Substitutions in a nanobody against flagellar protein FliT

The starting design was a 114-residue nanobody (VHH) set against a helical surface of flagellar protein FliT from an unclassified Candidatus Arthromitus. All structures were predicted, and every binding outcome was computed from their interfaces rather than measured.

Target sequence: MEELVYNQLKIFKDLTMRIIDAVNFEDTELVLDLMDERQIILNELDGCDKDVLIKCANDLDIIKMDLLLESLMKNKISDIYNEIKNISRERKTVQAYNNNNSSNYSAFVYEV

Starting nanobody: QVQLVESGGGLVQAGGSLRLSCAASGSISNAKQLGWYRQAPGKQRELVAAIYKHAGTVYADSVKGRFTLSRDNAKNTVYLQMNSLKPEDTAVYYCNVNLRNEYWGQGTQVTVSS

Folding the sequences together gives this model.
Amino acid sequence: MEELVYNQLKIFKDLTMRIIDAVNFEDTELVLDLMDERQIILNELDGCDKDVLIKCANDLDIIKMDLLLESLMKNKISDIYNEIKNISRERKTVQAYNNNNSSNYSAFVYEV
Amino acid sequence: QVQLVESGGGLVQAGGSLRLSCAASGSISNAKQLGWYRQAPGKQRELVAAIYKHAGTVYADSVKGRFTLSRDNAKNTVYLQMNSLKPEDTAVYYCNVNLRNEYWGQGTQVTVSS
Repeated sequence: MEELVYNQLKIFKDLTMRIIDAVNFEDTELVLDLMDERQIILNELDGCDKDVLIKCANDLDIIKMDLLLESLMKNKISDIYNEIKNISRERKTVQAYNNNNSSNYSAFVYEV
Repeated sequence: QVQLVESGGGLVQAGGSLRLSCAASGSISNAKQLGWYRQAPGKQRELVAAIYKHAGTVYADSVKGRFTLSRDNAKNTVYLQMNSLKPEDTAVYYCNVNLRNEYWGQGTQVTVSS
């Protein structure tokens, strides 16, 4: 029982490492497949002794690996957000530059 | 819909061997996970062995080194080779395949006599 839980969590950990790689390669379909495989393991473990589960997860550093994946996903989301902000700033800068180089045009600053 | 039909169960003496087969009515090549469970009388169903599409194979502690899980995608069949059988291996064995949906066979009885 405890060795089976440990071995299933080893597979869970390996799948998590593969998800990290798939996110970095932007392979969305593979990410979804790997997450489905992880979910199958979680469903299998749903009925096991919580003390055994916690012990095995600690021995394998499962929490650490999940935090690594979470951090990676947050960084990807943050990068997308910053790219959107840079596009908006570039539009405002181009607008201001064009207005300043034309004596007949007023300068507008976009509020937001 | 995928139908799963187990075969190869029966009565065998301790130390003997059996090979279980699970024939699927459709393709299993893209299964997320597939394998075998067993349930002895009065006990909960337990995982015996499973193959994960992108990861390794898992075996229950009690069968490791004695049982071998394999698959033949061309025949849409999952196998469980059971060697060095013990009376405690006596159970109904169920095939399980996770595709888009989860599928179960009806089970095959394995009885190991002393």

Numbering ran sequentially along each chain, without an antibody scheme. In CDR1, binder K32 formed a salt bridge with target D36, and both K32 and Q33 touched target I40, as did N98 of CDR3. In CDR2, Y52, A55 and V58 gathered around target I11, K53 paired with target D33, and H54 lay against target L30, L34 and E37. Framework residues reached target E3, L4 and E44.

1. K32→H was expected to weaken binding. Binder K32 had rested on target D36 and I40, whereas the histidine variant could not be placed reliably. Loss of the salt bridge to D36 was a plausible cause, since histidine is shorter and mostly uncharged. The starting design remained the running best.

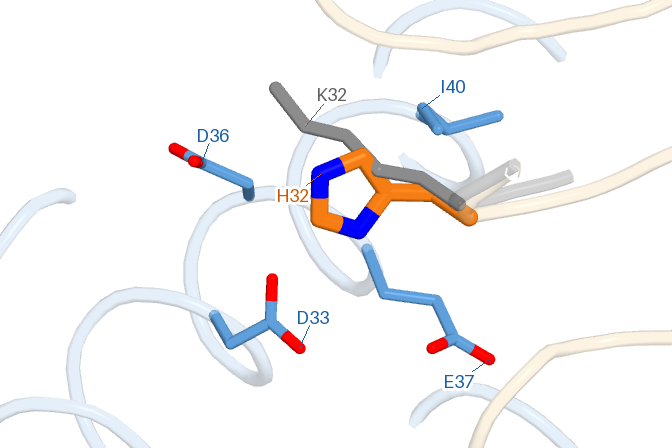
K32→H beside target D33, D36, E37 and I40, with the old side chain gray, the new one orange and target residues blue. The close-ups each come from a single predicted structure, whose polar contacts are dashed; some don't hold up in repeat predictions, and the text doesn't count them.

2. With K32→H + Q33→K, predicted binding went up, and this became the running best. Binder H32 gave up the salt bridge but hydrogen-bonded to target D33 and E37, while binder K33 kept the contact with target I40 and formed a salt bridge with E44. Binder Y52 also replaced Y37 as a hydrogen-bond partner of target E44. Since H32 alone had fared worse, the lysine made the difference, perhaps by anchoring CDR1 to this acidic surface.

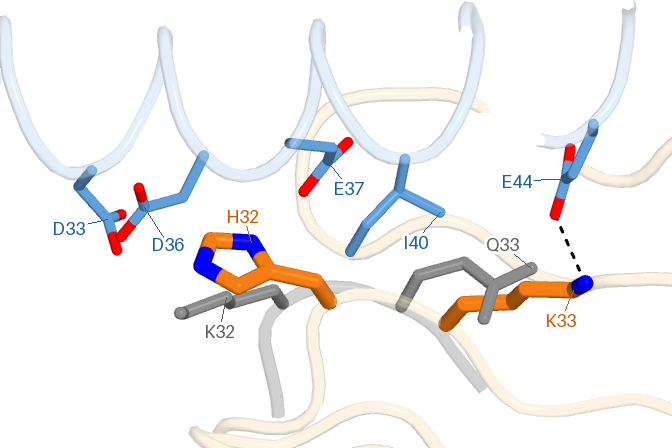
K32→H + Q33→K with target D33, D36, E37, I40 and E44.

3. Per the model, Y52→F + N98→Y probably impaired recognition of the target. Without its hydroxyl, binder position 52 lost hydrogen bonds to target Q8 and E44, and it also came away from I11. Binder Y98 touched target I40 as asparagine had. The missing hydroxyl was the likelier cause, though neither substitution was isolated.

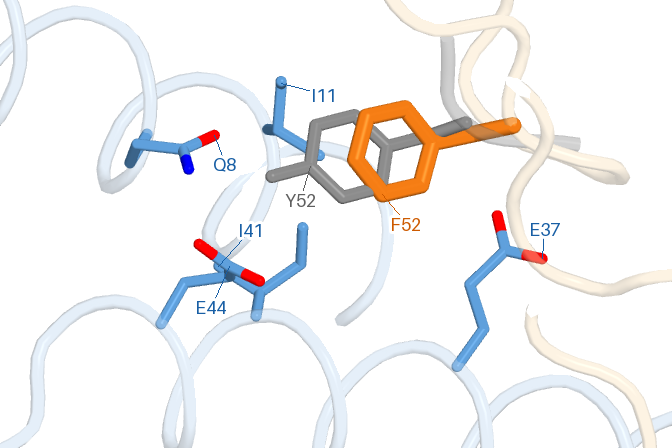
Y52→F with target Q8, I11, E37, I41 and E44.

4. The modelled effect of A55→Y was improved target engagement, and it was carried forward. Alanine had touched only target I11, while tyrosine spanned I11 and D14. Broader coverage of the helix apparently outweighed losses at the edge, including the salt bridge from binder K64 to target E3.

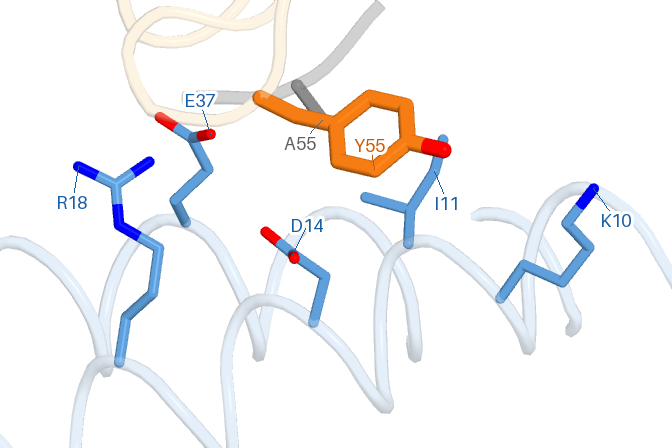
A55→Y with target K10, I11, D14, R18 and E37.

5. Y55→N + N98→S was expected to weaken binding greatly. Binder N55 hydrogen-bonded to target E37 and touched L15 but no longer covered D14, and binder Y52 lost target I11. Binder S98 stayed on target I40. The new polar contacts seemed a poor exchange for the ring, although serine may have shared the blame.

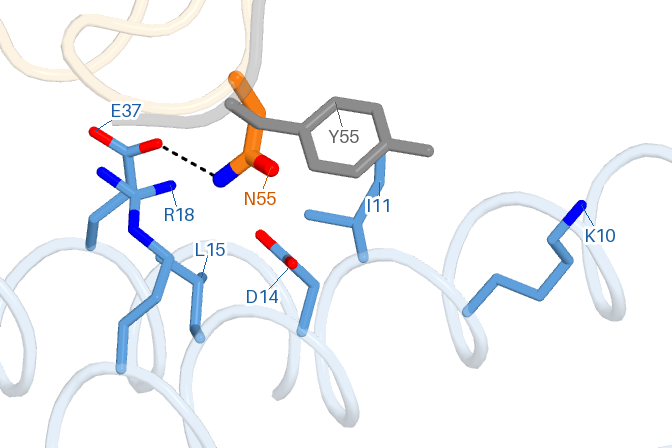
Y55→N with target I11, D14, L15 and E37.

6. With Y55→M, predicted binding went down sharply. Methionine reached target I11, D14 and L15 and made a backbone hydrogen bond with E37, yet binder Y52 again lost target I11. This suggested that a flexible chain at position 55 could add contacts of its own while unsettling a neighbour.

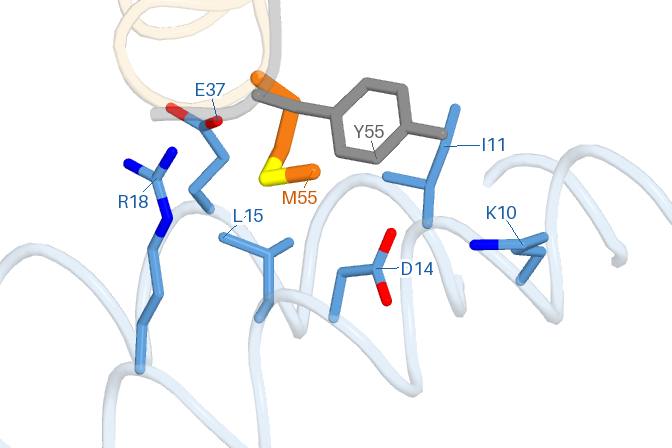
Y55→M with target I11, D14, L15 and E37.

7. Per the model, Y52→R + N98→M probably impaired recognition severely. No dependable binding arrangement emerged, leaving no new contacts to inspect. Binder Y52 had both packed against target I11 and I41 and bonded to Q8 and E44, so its removal was a reasonable but unproven explanation.

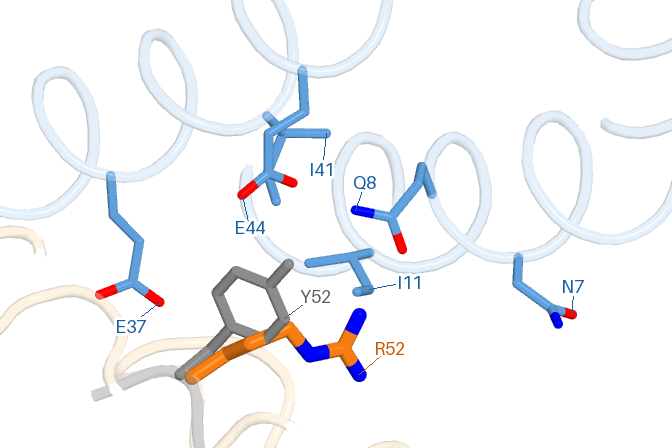
Y52→R laid onto the earlier design's pose, with target Q8, I11, I41 and E44.

8. The modelled effect of H54→W was better engagement than the running best, which this design replaced. Like histidine, tryptophan hydrogen-bonded to target D33 and lay against L34 and E37, but it also reached L30. Binder Y55 gained a backbone hydrogen bond with target E37. The larger ring probably suited the leucine patch while still offering an NH to the aspartate.

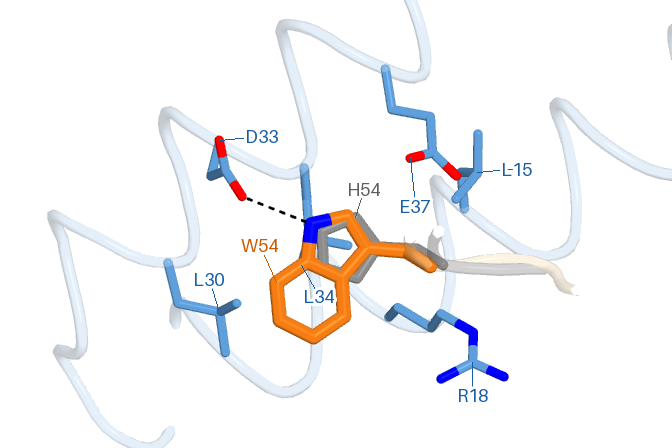
H54→W with target R18, L30, D33, L34 and E37.

9. V58→M + N98→V was expected to improve binding, and both substitutions joined the running best. Binder V58 had only grazed target I11, whereas the longer methionine settled against it. Binder V98 met target I40 with a nonpolar side chain in place of an amide, and binder D61 gained contact with target E3 and a hydrogen bond to N7. Better hydrophobic matching was plausible at either site, so neither took sole credit.

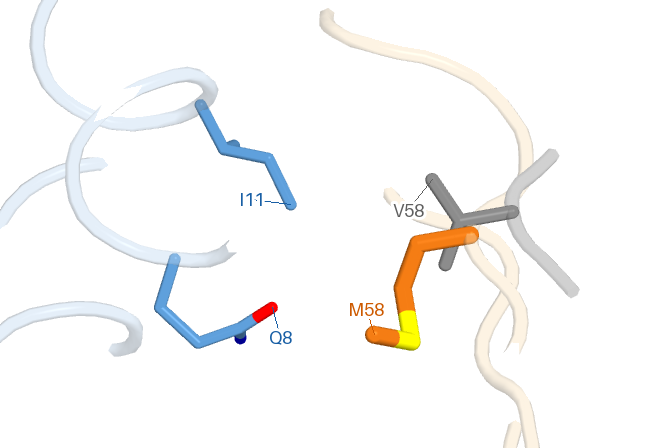
V58→M with target Q8 and I11.

10. With W54→F, predicted binding went down. Phenylalanine still covered target L30, L34 and E37, and the backbone hydrogen bonds survived, but the bond to target D33 disappeared. An aromatic surface alone therefore seemed less useful here than a ring carrying a donor.

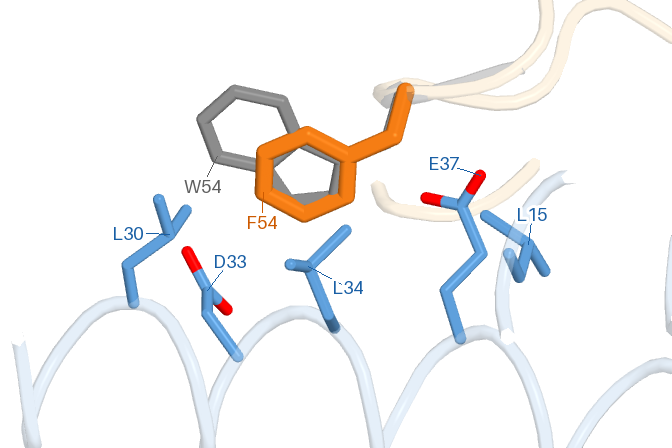
W54→F with target L30, D33, L34 and E37.

11. Per the model, Y52→M probably impaired recognition by a wide margin. Methionine touched target E37 and I41 but lost I11 and could not reproduce the hydrogen bonds to Q8 and E44. Binder D61 also lost its packing against target E3 and its bond to N7. Hydrophobic bulk appeared to supply only part of what tyrosine had offered.

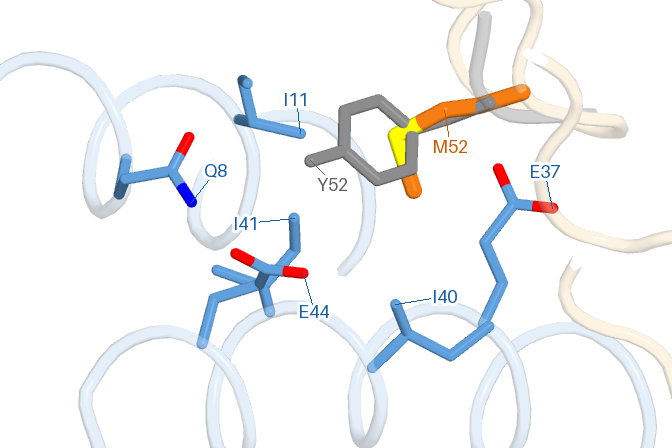
Y52→M with target Q8, I11, E37, I41 and E44.

12. The modelled effect of Y52→R alone was greatly reduced engagement. Arginine bonded to target Q8 and formed a salt bridge with E44, but gave up the packing against I11 and I41. Although binder Y55 gained contacts, binder H32 lost its bond to target D33, and binder K53 and W54 lost backbone bonds with target E37. Complementary charge apparently could not replace the ring's fit.

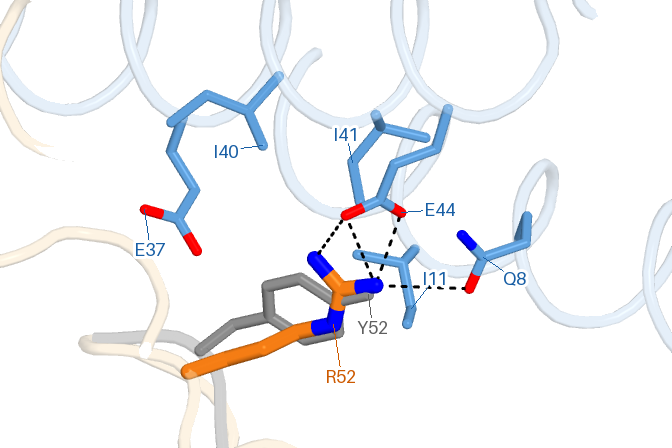
Y52→R with target Q8, I11, E37, I41 and E44.

13. Y55→M + V98→I was expected to weaken binding greatly. Binder M55 added target L15 and R18 to the contacts tyrosine had made, and binder I98 remained on target I40. As in design 6, binder Y52 lost target I11. That repetition pointed toward methionine, without clearing isoleucine.

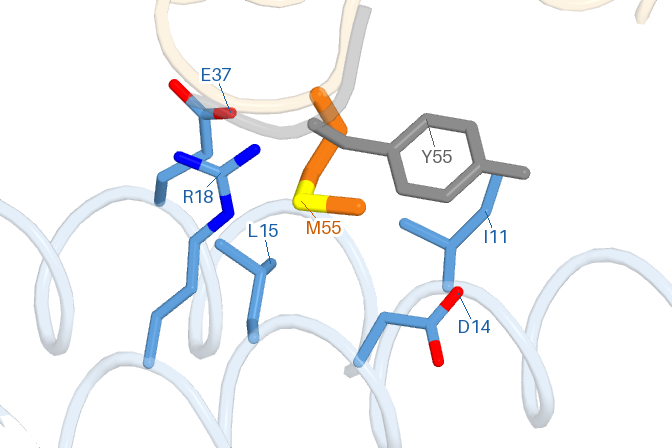
Y55→M with target I11, D14, L15, R18 and E37.

14. With Y52→N, predicted binding fell steeply, and the nanobody's placement became uncertain. Asparagine can form hydrogen bonds, but it was probably too short and polar to reach target Q8 and E44 while covering I11 and I41 as tyrosine had.

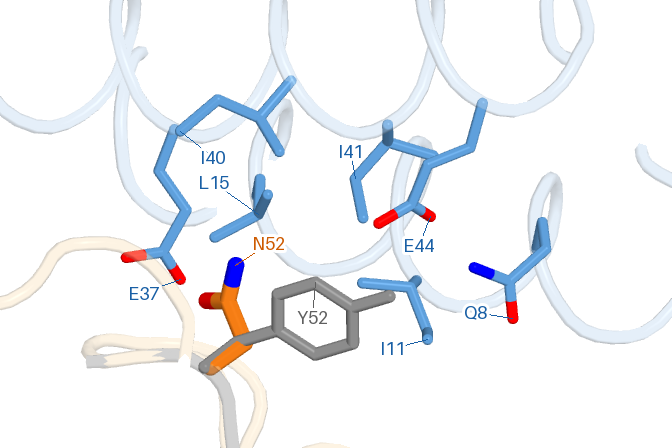
Y52→N laid onto the earlier design's pose, with target Q8, I11, I41 and E44.

15. Per the model, K33→E + Y52→T probably impaired recognition severely. Binder K33 and Y52 had both held target E44, and no trustworthy complex was obtained without them. Glutamate may have been repelled by E44, and threonine lacked tyrosine's reach, but their effects could not be separated.

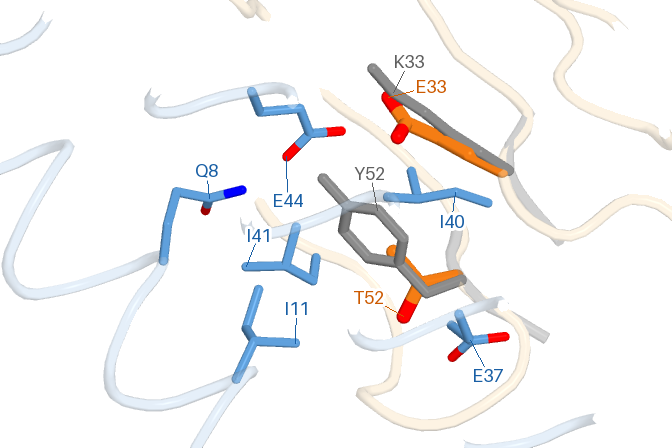
K33→E + Y52→T laid onto the earlier design's pose, with target Q8, I11, I40, I41 and E44.

16. The modelled effect of Y52→E was engagement far below the running best. The structure was too uncertain to assign contacts. In the earlier arrangement, glutamate would have put a negative charge near target E44 and removed the ring from I11 and I41, both probably unfavorable.

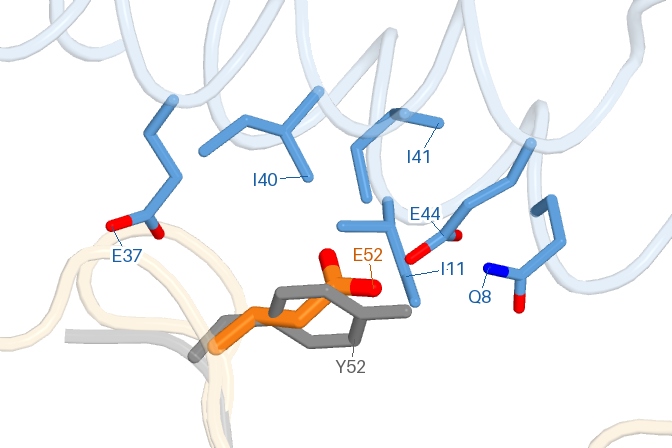
Y52→E laid onto the earlier design's pose, with target Q8, I11, E37, I41 and E44.

17. Y52→I + V98→K was expected to weaken binding greatly. The variant did not dock convincingly, so the cause stayed open. Isoleucine lacked the hydroxyl that had bonded to target Q8 and E44, while lysine brought a charge to a position that had faced the nonpolar target I40.

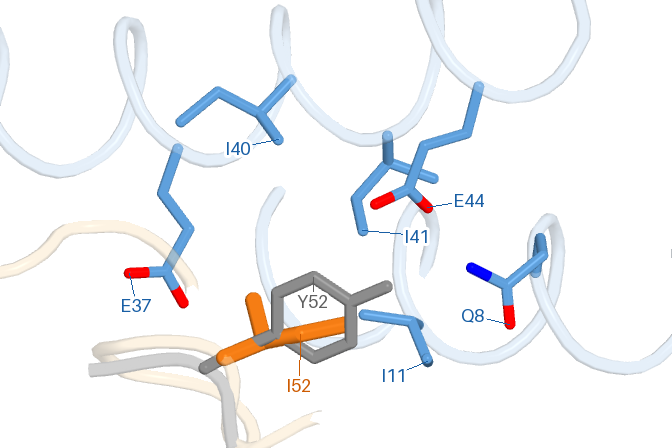
Y52→I laid onto the earlier design's pose, with target Q8, I11, I41 and E44.

18. With K33→R + W54→K, predicted binding dropped sharply, and no reliable placement was found. Arginine preserved the charge that had paired with target E44, whereas lysine removed the ring covering target L30 and L34. The latter was the larger chemical change, though either could have contributed.

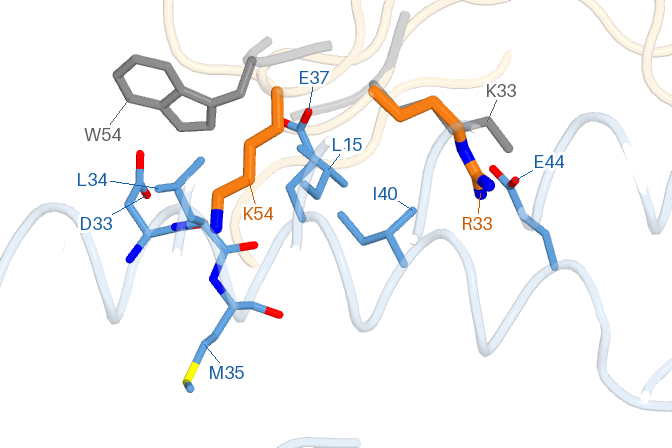
K33→R + W54→K laid onto the earlier design's pose, with target D33, L34, E37, I40 and E44.

19. Per the model, Y55→W probably impaired recognition severely. Tyrosine had fitted against target I11 and D14, but the tryptophan variant's position on the target was unresolved. The double ring may have been too bulky, although there were no contacts to confirm this.

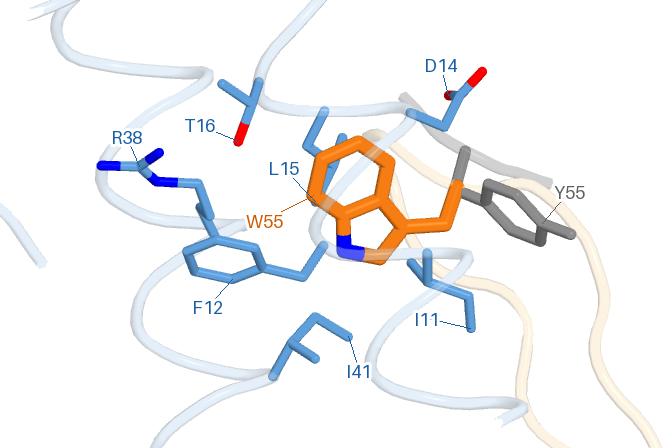
Y55→W laid onto the earlier design's pose, with target I11, F12, D14 and L15.

Design 9 was the best overall, carrying K32→H + Q33→K + H54→W + A55→Y + V58→M + N98→V. Its predicted binding was far better than that of the starting design, and its interface was modelled with confidence.

Final nanobody: QVQLVESGGGLVQAGGSLRLSCAASGSISNAHKLGWYRQAPGKQRELVAAIYKWYGTMYADSVKGRFTLSRDNAKNTVYLQMNSLKPEDTAVYYCNVVLRNEYWGQGTQVTVSS

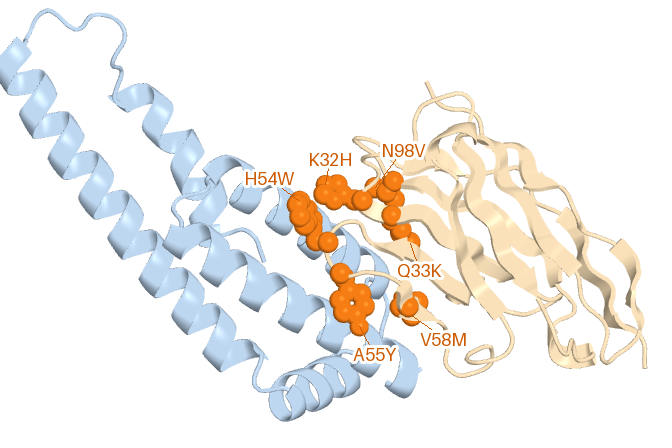
The whole final complex, with the target pale blue, the binder pale orange and side chains that differ from the start as orange spheres.

The predictions favored a binder that covered this target's exposed isoleucines and leucines while offering donors and positive charges to the acidic residues beside them. CDR2 carried much of the interface. At binder position 52 they favored tyrosine, with its ring on target I11 and I41 and its hydroxyl bonded to Q8 and E44. At 54 they favored tryptophan, which covered target L30 and L34 and bonded to D33. At 55, tyrosine over target I11 and D14 did better than alanine, methionine or tryptophan.

Around this core, the predictions favored lysine at binder position 33, facing target E44, and accepted histidine at 32 only alongside it. Binder K53 paired with target D33 but was never varied. Nonpolar M58 and V98 on the binder were favored as a pair, against target I11 and I40 respectively. The changes to avoid were replacing binder Y52 or Y55, removing the ring donor at 54 and, less certainly, placing acidic side chains near target E44. Extra contacts or a new salt bridge did not raise predicted binding when the packing at position 52 was lost.